# Editing a minibinder against an ArsR family transcriptional regulator

The starting design was a helical minibinder of 91 residues, and it sat with its third helix laid across the target, a bacterial ArsR family transcriptional regulator. Nobody measured binding here: every structure and every outcome came from a computational prediction.

The target sequence: MSTDAAAEESTEALESTCGSDAPLTEKLPSEEVTARTVRLLKGFADGTRLRILCLLRGQEVCVHDLVEALEMSQSAVSHQLRVLRDARLVSHRREGRHVYYRLADDHVREMLDNAFTHGAETESQ

The starting binder sequence: GEELLEEAEEVMASIIERVEKPEDKEYFEKQFEKFLEYRETGELTDELREDLEDFVDDLFYNVFRLEGQIIAGYSSDEAFDILEEVSDLIQ

Modelled complex:
């Protein structure tokens, strides 16, 4: 099989069996990317963690305010925050005497926004 | 040094004594045992360091909650400074 552009197109056409020049498997991400994506999605898949992520939308929030807003024990909040950090959905920093949490990046924010937009859609009958 | 860790131990014990919810108190007591292990051995594995960093971060919330109160003979400002120095030490 030739690797130049013209030869590759010719070989690709010969490999086609169902009207596509590219095998379906070329659309699959690597196993490593899949595993990281699963871990990330599992981080979202909890009512309490979704509430935390919403509180972090568009702002950094100190742990004190998170515990108060959630009306949960501090240990339960700390546990959830560690799960979110391990899933790379949030990051934290210390500034002076406060620990602040924020969404890890804009991709997490976009995923959160899209998920709730879709979830807020009522089923039409 | 060792003086810092002794001060930190006193601050931590005082904070834990004032934790109201039983599940939180149990959590802090388990983390405190890990700090005492560090004091005794001087050894800091990656896992222990991560646990102690989380423990100290959680203590910041409790010192904030206790603002204006005396903690093991320290002001809340002094207690923050002691815990902050421990955080820097463990990194």
């Amino acid at each position: 099989m030739s690797t130049d552009a013209a030869a590759e197109e010719s070989t690709e056409a010969l490999e086609s069996t169902c009207g596509s020049d590219a095998p379906l498997t070329e659309k699959l991400p690597s196993e490593e990317v899949t595993a990281r994506t699963v871990r990330l999605l599992k981080g979202f898949a909890d009512g309490t963690r979704l509430r935390i992520l919403c509180l972090l939308r568009g702002q950094e929030v100190c742990v004190h305010d998170l515990v108060e807003a959630l009306e949960m024990s501090q240990s339960a909040v700390s546990h959830q925050l560690r799960v979110l950090r391990d899933a790379r959905l949030v990051s934290h920093r210390r500034e002076g005497r406060h620990v602040y949490y924020r969404l890890a990046d804009d991709h997490v924010r976009e995923m959160l926004d899209n998920a709730f937009t879709h979830g807020a859609e009522t089923e039409s009958q | 040094g060792e003086e810092l860790l002794e001060e930190a131990e006193e601050v931590m014990a005082s904070i834990i004594e004032r934790v109201e919810k039983p599940e939180d108190k149990e959590y802090f007591e388990k983390q405190f045992e890990k700090f005492l292990e560090y004091r005794e051995t001087g050894e800091l594995t990656d896992e222990l360091r991560e646990d102690l960093e989380d423990f100290v971060d959680d203590l910041f919330y409790n010192v904030f909650r206790l603002e204006g109160q005396i903690i093991a003979g320290y002001s809340s400002d002094e207690a923050f400074d002691i815990l902050e120095e421990v955080s820097d030490l463990i990194q």

In the middle of the interface, the binder's second and third helices met around the target's Q74 and S75. To one side, acidic binder residues faced the target's R82 and R85. To the other, the binder's fourth helix reached the target's R94 and R97. A script chose the edits, and each round was built on the running best and compared with it.

## Round 1: Y27H and F60K

Binder Y27, in the second helix, rested against target S75, while binder F60, in the third, lay against target R94. With histidine and lysine in their places, the design ranked far lower, and both edits were dropped.

The variant could not be placed reliably on the target. A lysine beside an arginine may have been repelled, but the smaller ring at position 27 could also have mattered.

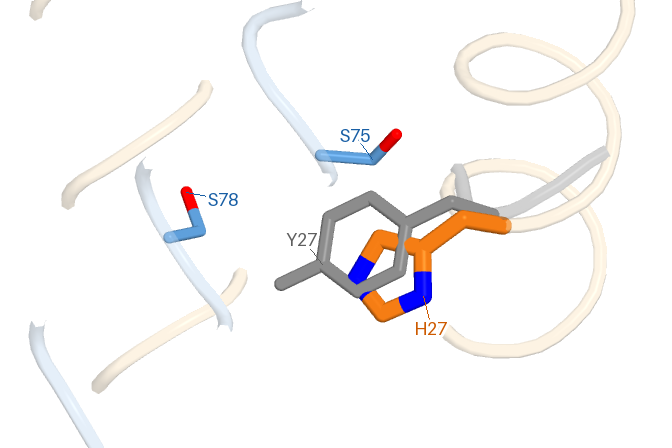
Y27H laid onto the earlier design's pose near target S75 and S78, with the old side chain gray, the new one orange and target residues blue. Dashes in these pictures mark polar contacts in a single prediction; only those that persist from model to model count as bonds in the text.

## Round 2: D24E and Y61M

Binder D24, in the second helix, touched target S73 and hydrogen-bonded to S75 and to the backbone of Q74 and S75. Binder Y61, in the third, nestled among target V63, H64, V67 and Q74. The modelled interaction got much weaker, so the starting design stayed.

No dependable pose emerged. Backbone hydrogen bonds demand precise reach, which the longer glutamate may have overshot, and methionine lacks tyrosine's broad, flat face.

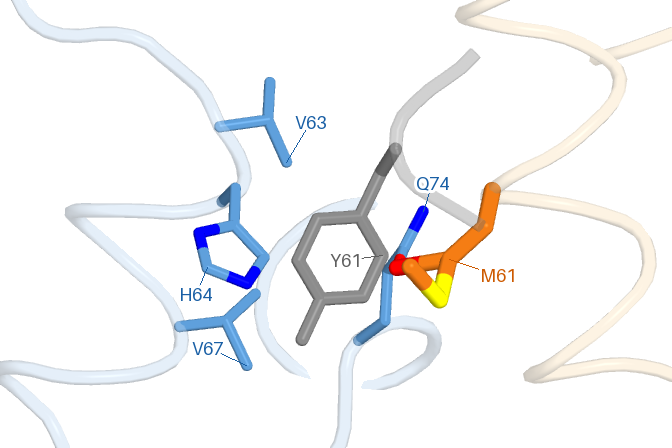
Y61M beside target V63, H64, V67 and Q74.

## Round 3: E26A and D58N

Binder E26, in the second helix, had no lasting contact with the target. Binder D58, in the third, made a backbone hydrogen bond to target Q74 and also bonded to S78. This pair ranked higher and became the running best.

N58 kept those bonds and added a hydrogen bond to target Q74, while A26 stayed out of contact. An amide can donate hydrogen bonds as well as accept them, which plausibly suited the neighbouring glutamine, though neither edit was tried alone.

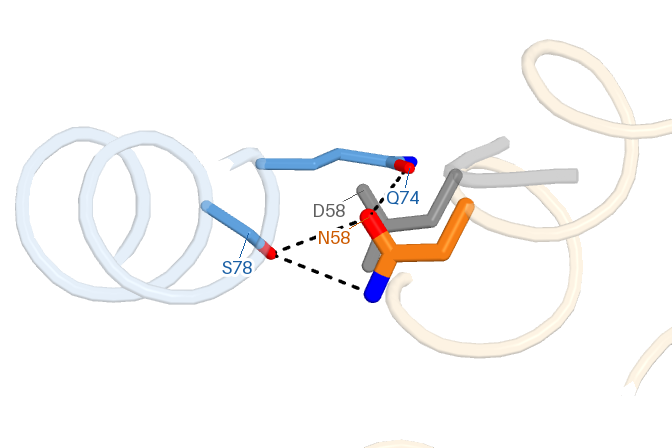
D58N with target Q74 and S78.

## Round 4: N58Y and Y61S

Next, the binder's new N58, bonded to target Q74 and S78, became tyrosine, and its Y61, lying against target H64, V67 and Q74, became serine. The result ranked far lower and was discarded.

Its placement was too uncertain to read contacts from. A bulky ring at 58 may have crowded a close polar fit, and serine at 61 probably left a surface uncovered.

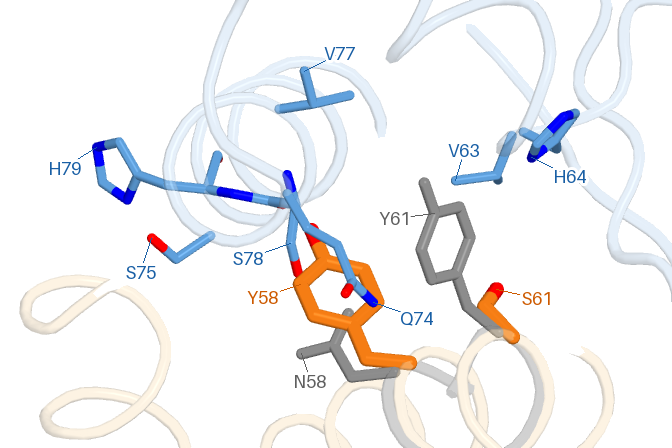
N58Y and Y61S laid onto the earlier design's pose, near target residues including H64, Q74, S75 and S78.

## Round 5: E2S and K21N

Binder E2, in the first helix, made no regular contact, and binder K21, in a loop, only grazed target M72 and S73. The modelled interaction got weaker, and neither edit was kept.

The variant had no trustworthy pose, and such marginal contacts did not explain the loss.

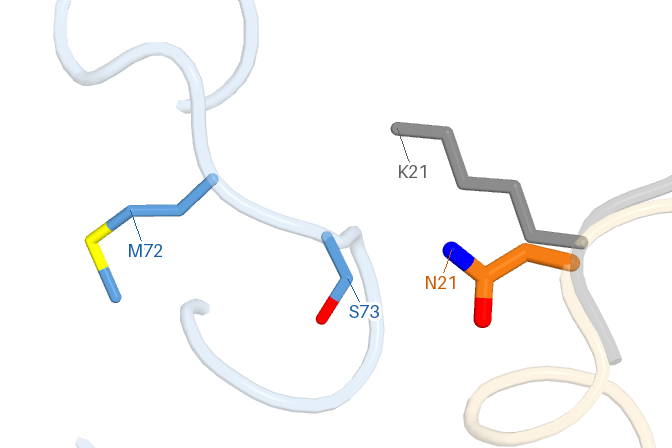
K21N near target M72 and S73.

## Round 6: D57Y and N62Q

Both edits fell in the binder's third helix, where D57 touched target V99 and N62 hydrogen-bonded to target Q74. The modelled interaction got stronger, and both were carried forward.

Y57 now spread across target H92, R94 and V99, and Q62 preserved the bond to Q74. Binder E50 also settled against target R82. The ring's wider coverage of the target's strands offered a likely explanation, although the glutamine may have contributed.

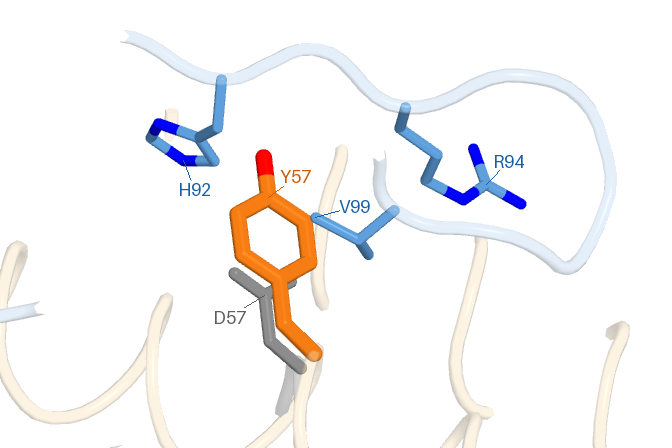
D57Y with target H92, R94 and V99.

## Round 7: E23R and F80W

Binder E23, in the second helix, hydrogen-bonded to target S73 and S75. Binder F80, in the fourth, leaned on the target's loop at G96 and R97. With arginine and tryptophan there, the design ranked far lower and was set aside.

The prediction gave no clear arrangement. Arginine could not accept hydrogen bonds from the serines as glutamate could, and tryptophan may have been too large for the loop, so either might have been responsible.

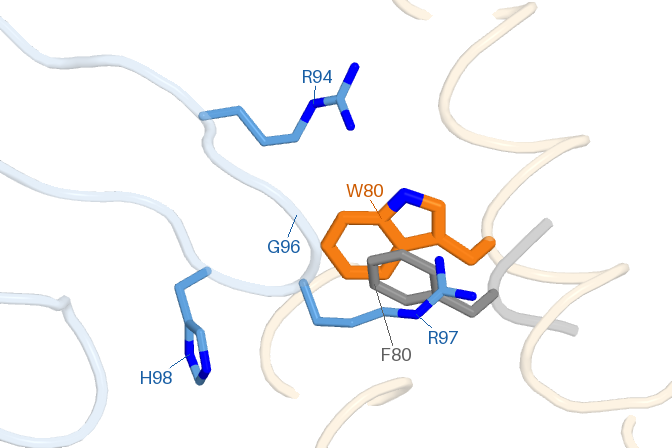
F80W near target R94, G96, R97 and H98.

## Round 8: F64S

Binder F64, in the third helix, had originally touched target H64 and H98, but in the running best it had no consistent partner. Serine ranked higher, and this design became the running best.

S64 had no consistent partner either, but binder Y61 regained its contact with target V67. The benefit was perhaps indirect, with the removal of an idle ring letting the nearby tyrosine settle.

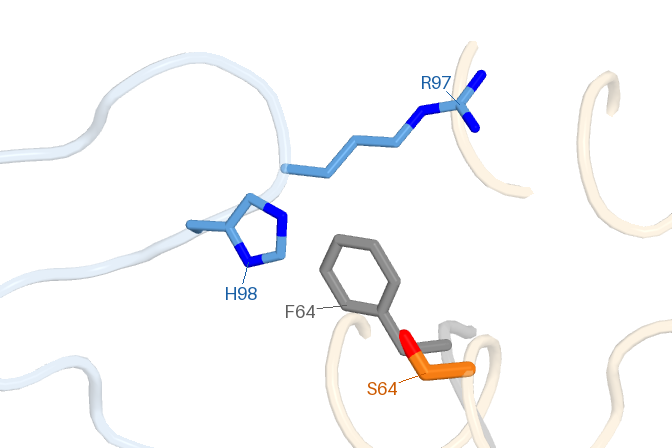
F64S near target R97 and H98.

## Round 9: D24G and D54W

Binder D24 held the target's backbone at Q74 and S75, and binder D54, in the third helix, formed salt bridges with target R82 and R85. The modelled interaction became much weaker, leaving the running best unchanged.

No reliable pose was found. Glycine had no side chain to offer the backbone, and tryptophan no charge to offer the arginines, so both edits probably removed useful anchors.

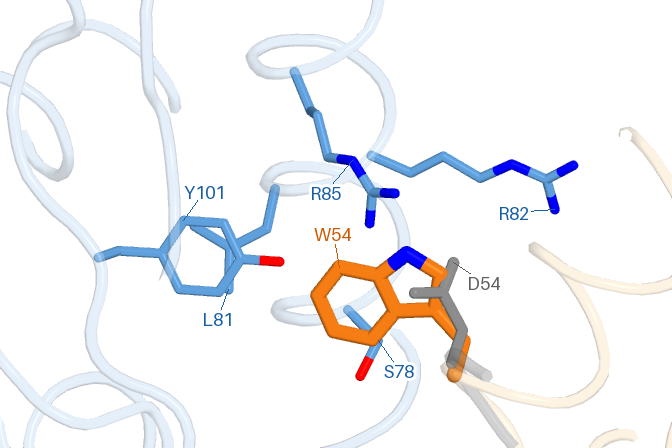
D54W among target S78, L81, R82, R85 and Y101.

## Round 10: Y61N and D77E

Binder Y61 covered target H64, V67 and Q74, while binder D77, in the fourth helix, made a salt bridge with target R97. This variant ranked far lower and went no further.

E77 retained the salt bridge, but N61 merely brushed target V63 and Q74, and binder F28 lost its contact with Q74. That pattern pointed to the missing ring as the likelier cause, without isolating it.

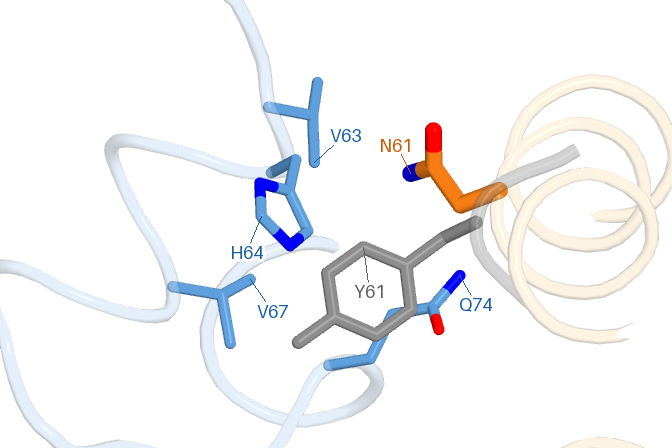
Y61N beside target V63, H64, V67 and Q74.

## Round 11: D51N and D77L

Both edits removed a negative charge from the binder. D51, in the third helix, had paired with target R82, and D77 with target R97. A much weaker modelled interaction followed, and the aspartates stayed.

The binder's position became uncertain. Neutral side chains cannot form salt bridges, which probably mattered against this arginine-rich surface.

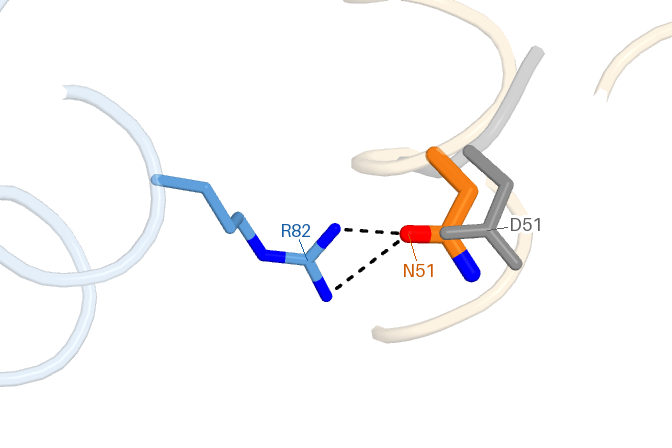
D51N with target R82.

## Round 12: R65K and S87A

Binder R65, in the third helix, had no persistent contact, and binder S87, in the fourth, by now only skimmed target R94. The edited design ranked higher and took over as the running best.

K65 remained out of contact, and A87 still only skimmed the arginine. The contacts did not account for this gain.

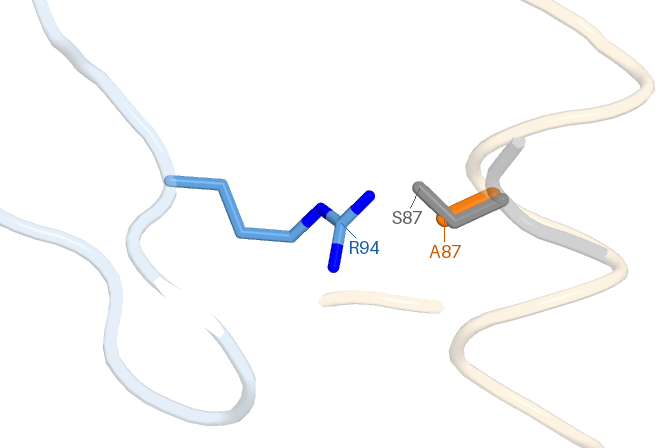
S87A near target R94.

## Round 13: E50K and F80D

Binder E50, in the third helix, formed salt bridges with target R82 and R85 but also sat near the like-charged target D86. Binder F80 lay against target R97. The modelled interaction got weaker, and the pair was dropped.

K50 still touched target R82 but lost the salt bridges, while D80 kept contact with target R97 and gained a salt bridge to it. That new pairing apparently could not make up for the charge reversal, the lost ring, or both.

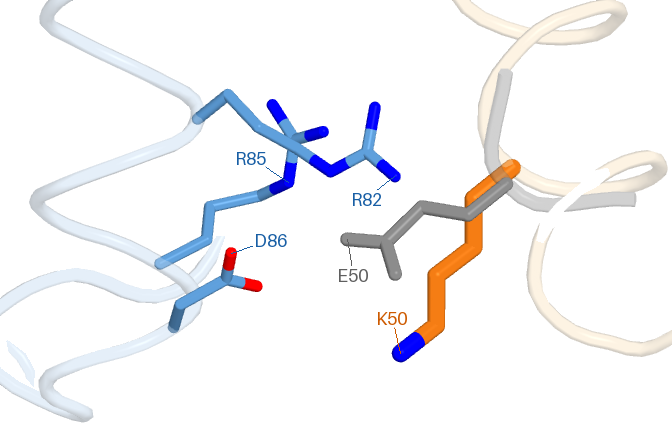
E50K near target R82, R85 and D86.

## Round 14: F80I

Here binder F80, resting on target R97, was changed alone. Isoleucine ranked lower, so phenylalanine remained.

I80 still touched the arginine, but its surroundings shifted. Binder D77 lost its salt bridge to target R97, binder F60 left target R94, and binder Y57 traded target H92 for R97, while binder E53 gained a salt bridge to target R94. A flat ring may have positioned the arginine better than a branched side chain did.

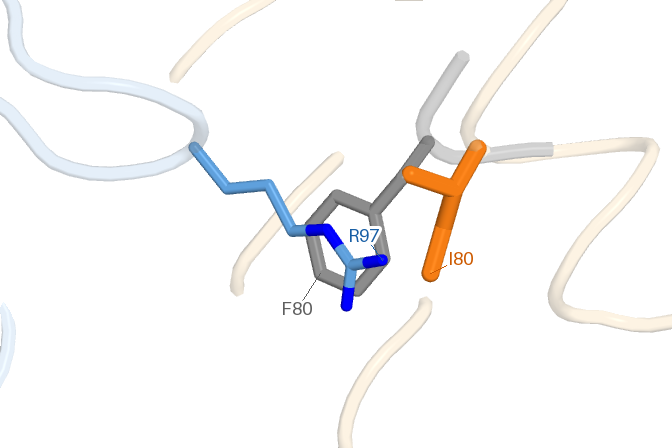
F80I with target R97.

## Round 15: Y61R and D77A

Binder Y61, seated on target H64, V67 and Q74, became arginine, and binder D77, paired with target R97, became alanine. The design ranked far lower, and neither edit survived.

No convincing pose remained. A flexible, charged side chain was probably a poor substitute for the ring on this partly nonpolar patch, and alanine could not form the salt bridge.

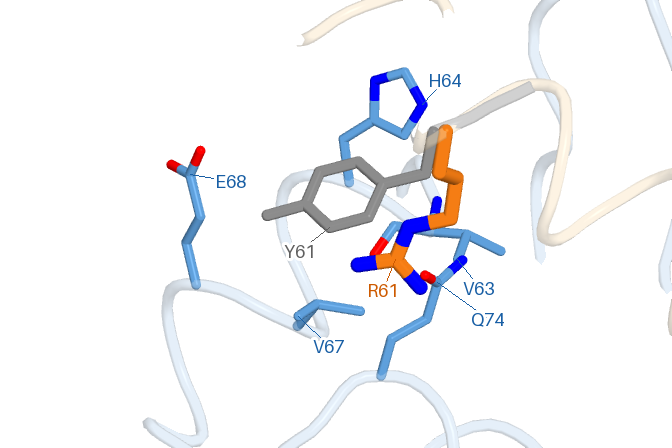
Y61R laid onto the earlier design's pose beside target V63, H64, V67, E68 and Q74.

## Round 16: K21L

The binder's loop residue K21, in glancing contact with target M72 and S73, became leucine. The ranking was essentially unchanged, and the running best was retained.

L21 rested against target S73, but this contact at the rim seemed to add little. Nor did the lysine's charge appear essential.

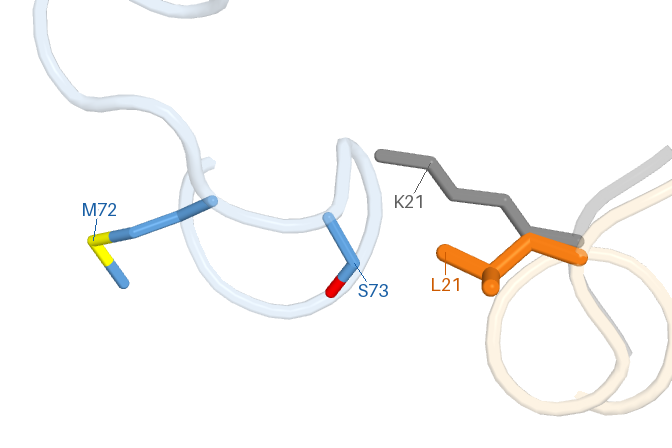
K21L near target M72 and S73.

## The edits together: E26A, D57Y, D58N, N62Q, F64S, R65K and S87A

The best design overall came from round 12. It ranked far higher than the start, and its interface was predicted with confidence.

The final binder sequence: GEELLEEAEEVMASIIERVEKPEDKAYFEKQFEKFLEYRETGELTDELREDLEDFVYNLFYQVSKLEGQIIAGYSSDEAFDILEEVADLIQ

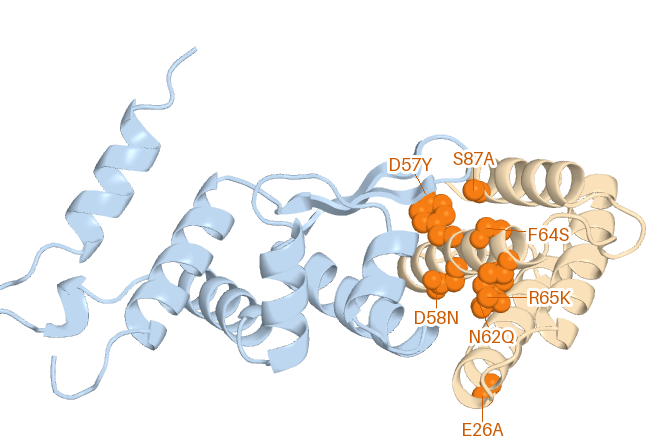
The whole final complex, with the target pale blue, the binder pale orange and the side chains that differ from the start as orange spheres.

## What this target wanted from a binder

At the centre, the predictions favored a close polar fit around target S73, Q74, S75 and S78. The binder supplied acids at 23 and 24 and amides at 58 and 62, with the rings of Y27 and F28 alongside. They also favored aromatic side chains on the neighbouring surfaces: binder Y61 on target H64, V67 and Q74, binder Y57 on target H92, R94 and V99, and binder F60 and F80 by target R97. Around these, negative charge met the arginines. Binder E50, D51 and D54 faced the target's R82 and R85 patch, binder D77 and E84 paired with target R97, and binder D88 with target R94.

The predictions disfavored every variant that replaced binder Y61, D24 or F80, or removed an acid paired with an arginine, although most of that evidence came from paired edits. The single edits gave the cleanest guidance: the predictions preferred phenylalanine to isoleucine at binder position 80, where the ring lay against an arginine, and serine to phenylalanine at 64, where the ring had no lasting partner.